Researcher: The target is an ABM domain-containing protein from Acetobacter: MSEEITVVAFVKAKPGAEQQVADAMKGCVAPTRQEAGNLSYVPQKDQDDPQTFVFVERWVSRQSLNEHMETPHFKAMIASVQDLLDAPVTVHVLKPLAGV

The starting nanobody is: DVQLVESGGGLVQAGGSLRVSCAASGRSIRKYVIGWFRQAPGKEREFVAAIVPIEGKTYYADSVKGRFTISRDSAKNTVYLQMNSLKPEDTAVYYCAASWIYSEEMIYSERLYQYWGQGTQVTVSS

This is the structural model for those sequences.
Amino acid sequence: MSEEITVVAFVKAKPGAEQQVADAMKGCVAPTRQEAGNLSYVPQKDQDDPQTFVFVERWVSRQSLNEHMETPHFKAMIASVQDLLDAPVTVHVLKPLAGV
Amino acid sequence: DVQLVESGGGLVQAGGSLRVSCAASGRSIRKYVIGWFRQAPGKEREFVAAIVPIEGKTYYADSVKGRFTISRDSAKNTVYLQMNSLKPEDTAVYYCAASWIYSEEMIYSERLYQYWGQGTQVTVSS
Repeated sequence: MSEEITVVAFVKAKPGAEQQVADAMKGCVAPTRQEAGNLSYVPQKDQDDPQTFVFVERWVSRQSLNEHMETPHFKAMIASVQDLLDAPVTVHVLKPLAGV
Repeated sequence: DVQLVESGGGLVQAGGSLRVSCAASGRSIRKYVIGWFRQAPGKEREFVAAIVPIEGKTYYADSVKGRFTISRDSAKNTVYLQMNSLKPEDTAVYYCAASWIYSEEMIYSERLYQYWGQGTQVTVSS
């Protein structure tokens, strides 16, 4: 309950690589949602910047996120896009502000 | 995958300086977070420093601030840790680590880093 986390992960594709990045992100959805610690996992694209994609995720705990990053499907997704990105994947691990 | 090999360790007298290097192969480290960790005998491995692919952005453990400088040479695919004003307490095996994920919150944690070198021994005599 208080261990649940929201994760926002920014993925910046190189110009011209946007579709390849989007496809790789989509390929990671089904296996991630099968992980016991995953509560939701939704890749999204920025409506104003075609290079920007965002995973919006919920996990039961930080440990669940750590385990996700060790899975074959996560590693495969990262390997497929590493040379297609303009920036490292930037991850924010979040909790609600107090009182909300 | 990226492979990391540390070098430049050795024996140095207290107050001295030493530069250790982390040479990467397999992939360019330009877009990776690179960290240095160290482990003294009988202690847990601890964060030392990190450099991120944001110009001028570095992180240091409080115990090394002002004495150690991390830097990157992308042309040589190498990260350096310049260690000045060395103390016996700096004696440890120094490990280089890499992550394709940047998180300011997680930068200090071993768990952020997916790739690790074998380590290089630094011994500071009194």

Modeller: All the structures and binding effects here come from computation rather than measurement.

Researcher: Numbering each chain sequentially, what happens with the nanobody substitutions Glu105 to Leu and Gln114 to Phe, both in CDR3?

Modeller: Predicted binding is far weaker. Glu105 had a salt bridge to the target's Arg62, which leucine cannot form, while Gln114 had no regular partner. The variant cannot be placed reliably on the target, and neither substitution can be singled out.

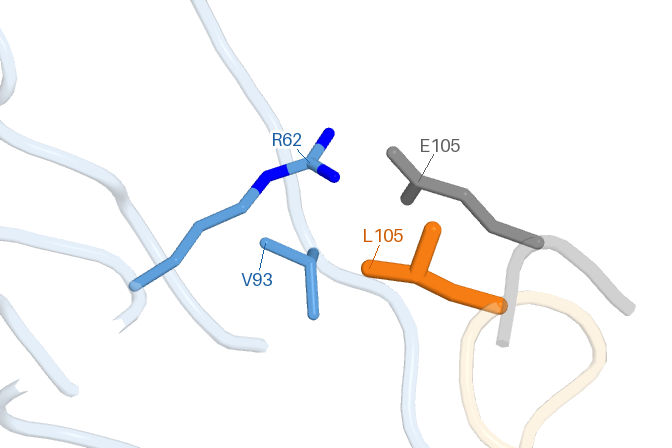
Glu105 to Leu near target Arg62 and Val93, with the old side chain gray, the new one orange and target residues blue. Each close-up shows one of several predicted models, with close polar atoms joined by dashes; the discussion ignores those that don't recur across predictions.

Researcher: What about Lys31 to Trp in CDR1, with Met106 to Asp in CDR3?

Modeller: The calculation strongly disfavors the pair and leaves the binding geometry uncertain. Lys31, though near the target's like-charged Lys14, had hydrogen-bonded to the backbone of target Leu85. Met106 had grazed target Arg62 and Val93. Either bulk at 31 or charge at 106 could be responsible.

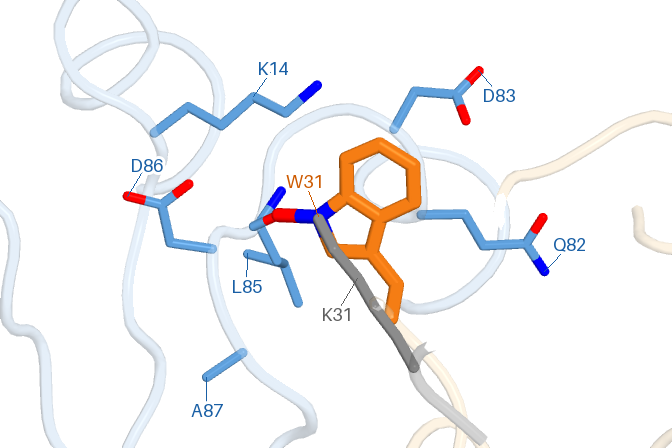
Lys31 to Trp near target Lys14, Leu85 and Asp86.

Researcher: And Tyr115 to Arg, in CDR3?

Modeller: Predicted binding is about the same, so the baseline stays. Tyrosine only brushed the target's Gln82, so there is probably little to lose. Arginine finds no lasting partner, and the binder's Trp100 leaves target Phe74.

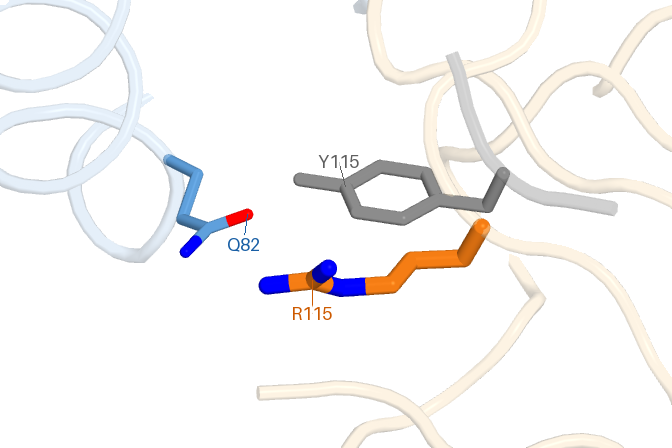
Tyr115 to Arg near target Gln82.

Researcher: How do Ile101 to Met and Glu105 to Asn fare in the same loop?

Modeller: They are roughly level by the score and are not kept. Methionine retains isoleucine's contacts with target Met69 and Val91 but loses Phe74, while the binder's Trp100 gains target Val89. Asparagine gives up the salt bridge to target Arg62, suggesting that this bridge is dispensable.

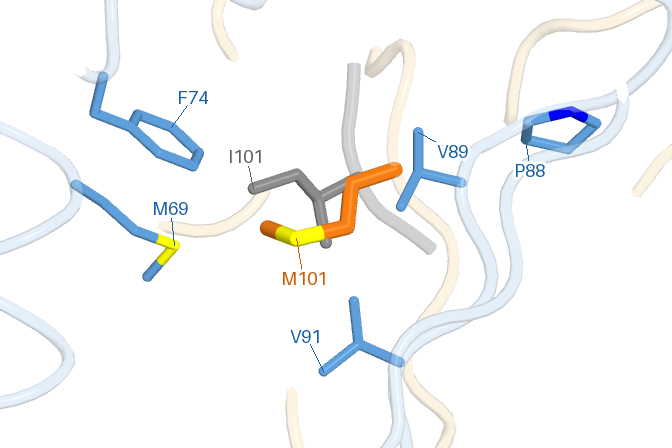
Ile101 to Met near target Met69, Phe74 and Val91.

Researcher: What of Tyr102 to Trp with Met106 to Lys, also in CDR3?

Modeller: This variant is predicted to bind much more weakly, with no dependable placement. Tyr102 had paired its backbone with the target strand at Val89 and Val91. A larger ring might disturb that pairing, or a charge at 106 might suit the nearby target Arg62 and Val93 poorly.

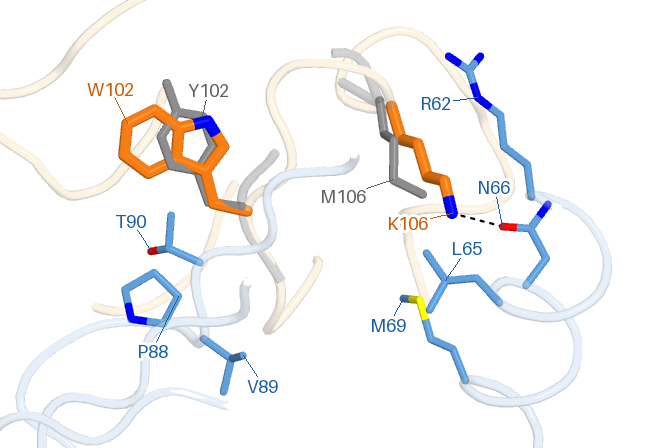
Tyr102 to Trp and Met106 to Lys near target Arg62, Leu65, Met69 and Val89.

Researcher: Take Met106 to Leu with Arg111 to Ser, again in CDR3.

Modeller: The pair is favored by the calculation and becomes the baseline. Where methionine made only glancing contact, leucine nestles against the target's hydrophobic Leu65, Met69 and Val93. Serine keeps arginine's contact with target Asn66, adds Met69 and hydrogen-bonds to Glu70. Together these seem to outweigh losses that include the bridge from binder Glu105 to target Arg62.

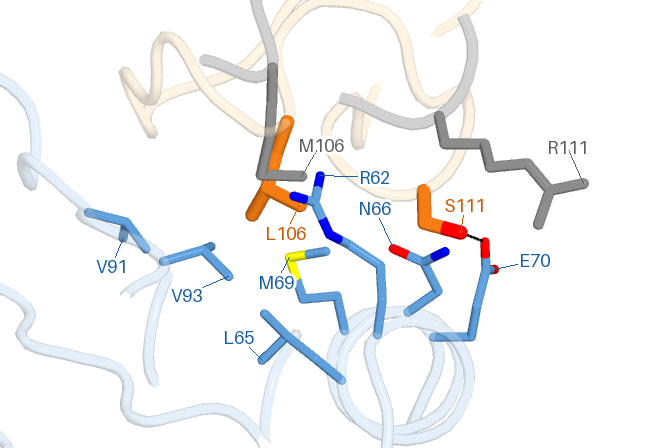
Met106 to Leu and Arg111 to Ser near target Leu65, Asn66, Met69, Glu70 and Val93.

Researcher: On that baseline, what do CDR3's Tyr102 to Phe and Ser103 to Met do?

Modeller: They are far inferior by the score. Phenylalanine preserves the backbone pairing. Methionine lies against target Met69 and Val91 but lacks serine's hydrogen bond to the Val91 backbone, and the binder's Ile101 loses that valine too. A small hydroxyl side chain may suit this strand edge, though the two substitutions are not separated.

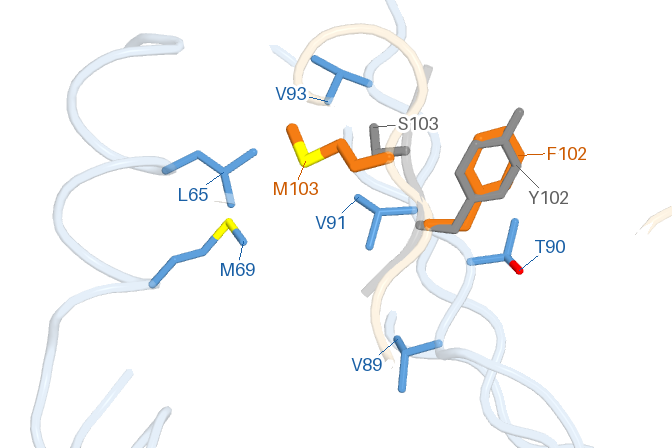
Tyr102 to Phe and Ser103 to Met near target Met69, Val89 and Val91.

Researcher: And Arg27 to Asn in CDR1, with Leu106 to Glu?

Modeller: Predicted binding is much weaker, and no trustworthy arrangement emerges. Arg27 had a salt bridge with target Asp83, which neutral asparagine cannot supply. Glutamate would bring a charge to the hydrophobic patch that Leu106 covered. Both are plausible costs.

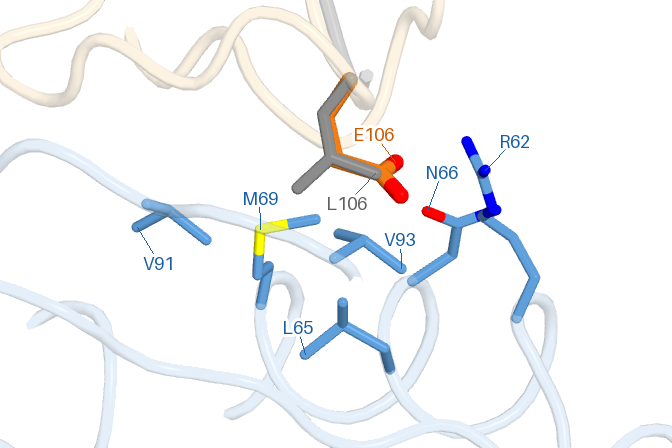
Leu106 to Glu near target Leu65, Met69 and Val93, with the variant overlaid on the baseline's pose.

Researcher: What does Ile101 to Val do alone?

Modeller: It is predicted to bind more tightly and is carried forward. Valine, one carbon smaller, meets the same target residues: Phe74, Ile78 and Val91. It may fit more comfortably, but the contacts do not explain the gain.

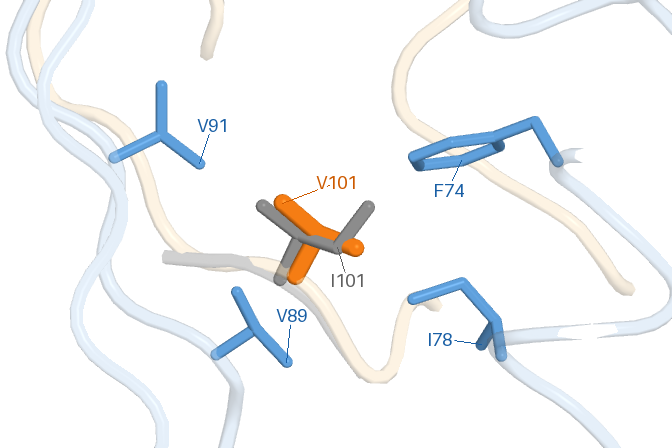
Ile101 to Val near target Phe74, Ile78 and Val91.

Researcher: How about Glu55 to Asp, in CDR2?

Modeller: The calculation is essentially indifferent, and Glu55 stays. Neither residue engages the target consistently, so shortening the side chain while keeping its charge probably matters little.

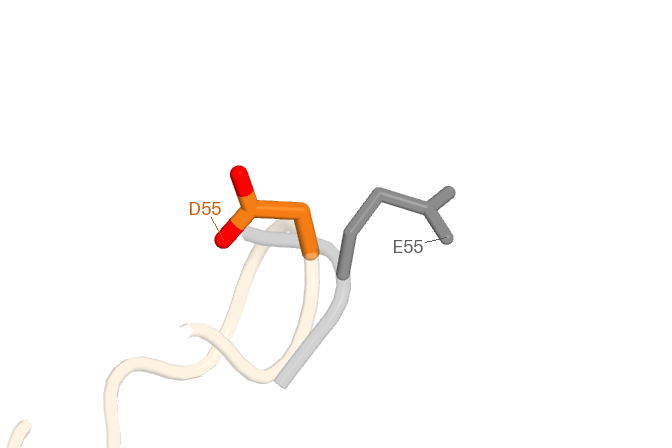
Glu55 to Asp, with no target residue close enough to show.

Researcher: Consider Arg30 to Asn in CDR1, with Trp100 to Phe in CDR3.

Modeller: This variant is superior by the score, making it the new baseline. Position 30 has no stable target contact before or after. The smaller ring at 100 gives up target Ile78 but still rests on Gln82, Leu85, Ala87 and Pro88, and the backbone bond to Val89 holds. In CDR1, Lys31 regains its hydrogen bond to target Leu85, and Tyr32 settles against target Gln82. Phenylalanine may let that loop sit closer, though its effect is not isolated.

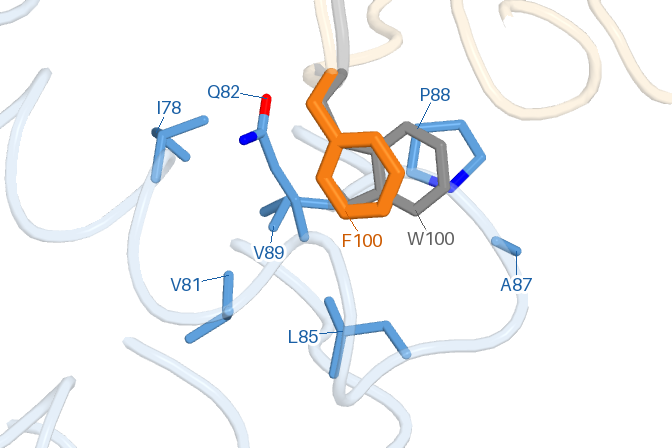
Trp100 to Phe near target Ile78, Gln82, Leu85, Ala87 and Pro88.

Researcher: And Leu112 to Val, in CDR3?

Modeller: Predicted binding hardly changes, so leucine remains. Valine sits against the target's Met69, which leucine only skimmed, but the added contact brings no evident benefit.

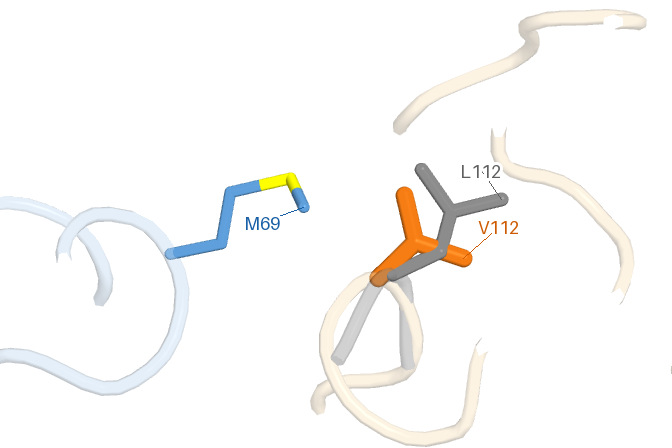
Leu112 to Val near target Met69.

Researcher: What comes of Glu105 to Met with Tyr115 to Leu?

Modeller: The calculation disfavors them. Methionine contacts target Arg62 and Val93, but the backbone hydrogen bond to Arg62 is gone. In this baseline Tyr115 both leans on and hydrogen-bonds to target Gln82, and leucine does neither. The binder's Tyr32 and Gln114 also lose packing against target Gln82 and Ile78, respectively. Tyr115 may matter more now than when arginine replaced it harmlessly.

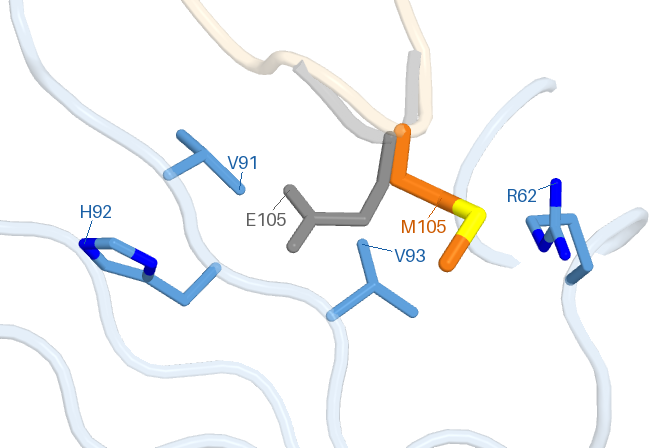
Glu105 to Met near target Arg62 and Val93.

Researcher: How do Tyr32 to Pro in CDR1 and Phe100 to Glu compare?

Modeller: They are predicted to bind far more weakly. Proline touches target Pro88 but abandons tyrosine's hydrogen bond to Gln82. Glutamate loses target Leu85, Ala87 and Pro88, along with the backbone bond to Val89, and the binder's Lys31 loses contacts too. A carboxylate probably suits this largely nonpolar site badly, and proline may also distort CDR1.

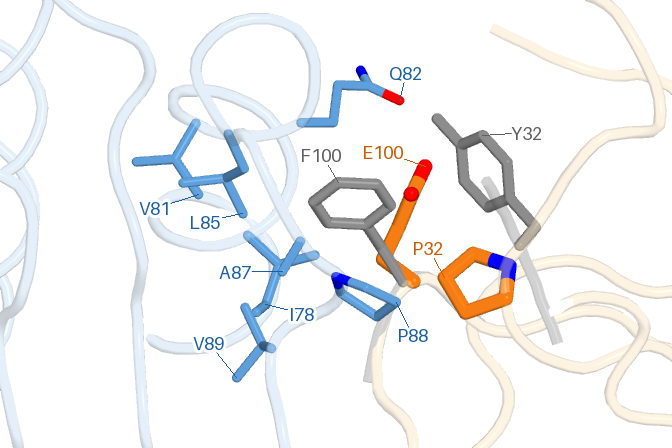
Phe100 to Glu and Tyr32 to Pro near target Ile78, Gln82, Leu85 and Pro88.

Researcher: What about Ser103 to Met with Ser111 to His?

Modeller: By the score, this variant is far inferior. Methionine spreads over target Leu65, Met69, Val91 and Val93, but again forfeits the hydrogen bond to Val91, and the binder's Leu106 loses target Val93. Histidine keeps the hydrogen bond to target Glu70 without serine's close fit against Asn66 and Glu70. Both variants carrying Met103 fare poorly, which casts suspicion on it without isolating it.

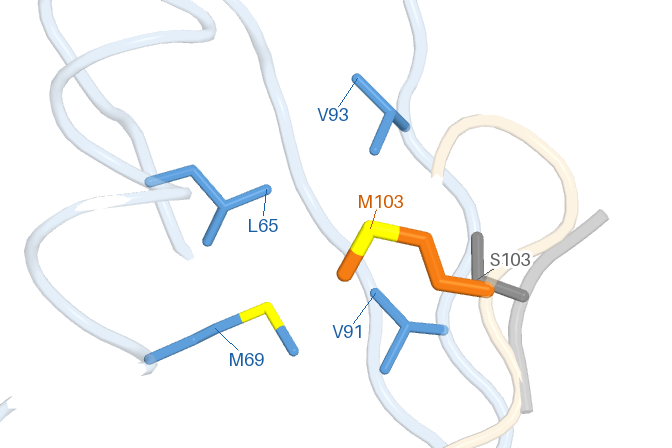
Ser103 to Met near target Leu65, Met69, Val91 and Val93.

Researcher: And Arg27 to Leu with Phe100 to Gly?

Modeller: Predicted binding is weaker. Leucine drops the salt bridge to target Asp83. Glycine keeps the backbone bond to target Val89 but has no side chain to replace the ring's packing, and the binder's Lys31 loses its bond to target Leu85. Either substitution could contribute.

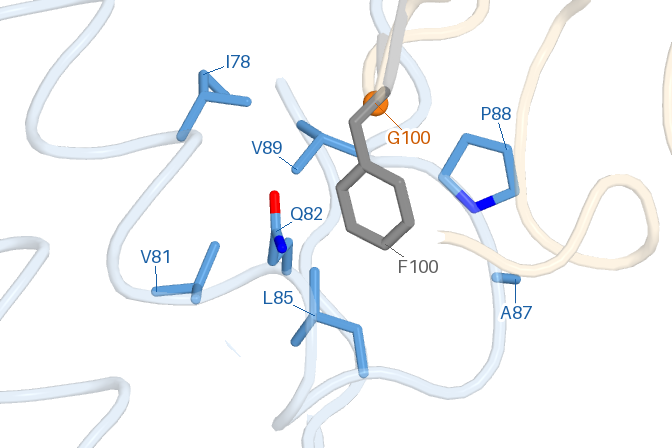
Phe100 to Gly near target Gln82, Leu85, Ala87, Pro88 and Val89.

Researcher: What does Phe100 to His do by itself?

Modeller: It is strongly disfavored by the calculation. Histidine keeps the backbone bond to target Val89, touches Ile78 and hydrogen-bonds to Gln82, but leaves Leu85, Ala87 and Pro88. The binder's Lys31 loses its hydrogen bond to target Leu85 and its salt bridge to Asp86. Since the glycine variant suffers less, a polar side chain here may cost more than an empty space.

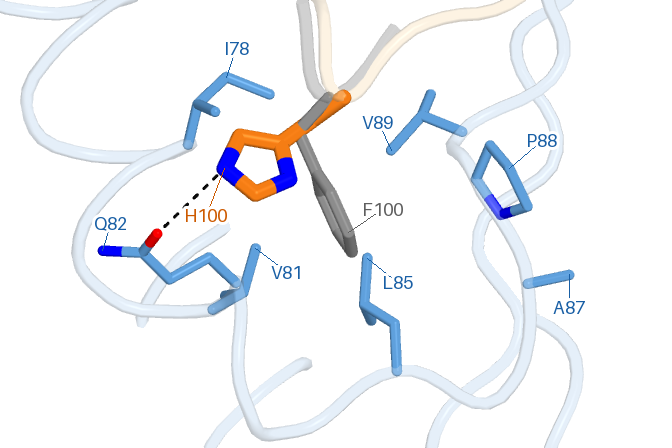
Phe100 to His near target Ile78, Gln82, Leu85, Ala87 and Pro88.

Researcher: How does Ser109 to Asn, in CDR3, fare?

Modeller: It is about even by the score and is not adopted. Asparagine hydrogen-bonds to the target's Asn66, which serine scarcely reached. The new bond may merely replace one with water.

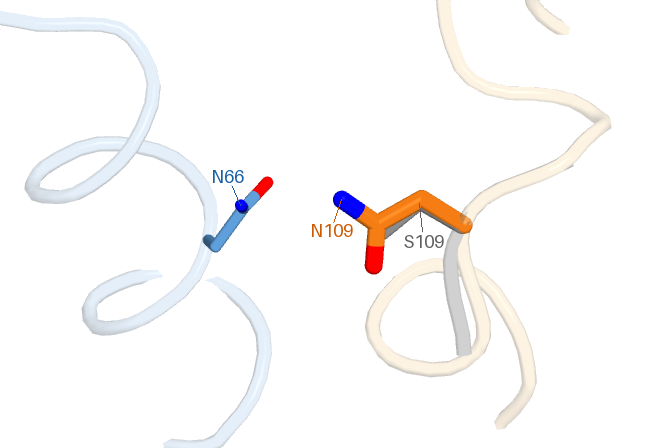
Ser109 to Asn near target Asn66.

Researcher: Which design is best overall?

Modeller: The one combining Arg30 to Asn, Trp100 to Phe, Ile101 to Val, Met106 to Leu and Arg111 to Ser. It is predicted to bind far more tightly than the starting nanobody, with a confidently modelled interface.

Its sequence is: DVQLVESGGGLVQAGGSLRVSCAASGRSINKYVIGWFRQAPGKEREFVAAIVPIEGKTYYADSVKGRFTISRDSAKNTVYLQMNSLKPEDTAVYYCAASFVYSEELIYSESLYQYWGQGTQVTVSS

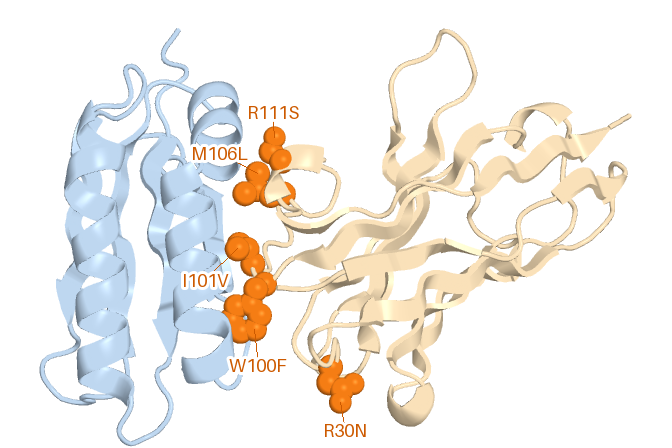
The final complex, with the target pale blue, the binder pale orange and side chains that differ from the start as orange spheres.

Researcher: What does this target want from a binder?

Modeller: The predictions favor a CDR3 whose backbone, at 100 and 102, pairs with the target strand at Val89 and Val91, with nonpolar side chains of suitable size around it. That means phenylalanine at 100 against target Leu85, Ala87 and Pro88, valine at 101 against target Phe74, Ile78 and Val91, and leucine at 106 against target Leu65, Met69 and Val93.

They also favor small serines at 103 and 111, hydrogen-bonding to the target's Val91 backbone and Glu70. Around this core, the binder's Arg27 and Lys31 pair with target Asp83 and Asp86, while its Tyr32 and Tyr115 hold target Gln82.

The clearest thing to avoid is a polar side chain at binder position 100. Paired substitutions also argue against charge at 106, methionine at 103 and removal of those surrounding polar contacts. Extra contacts from 109 or 112 bring no clear predicted gain.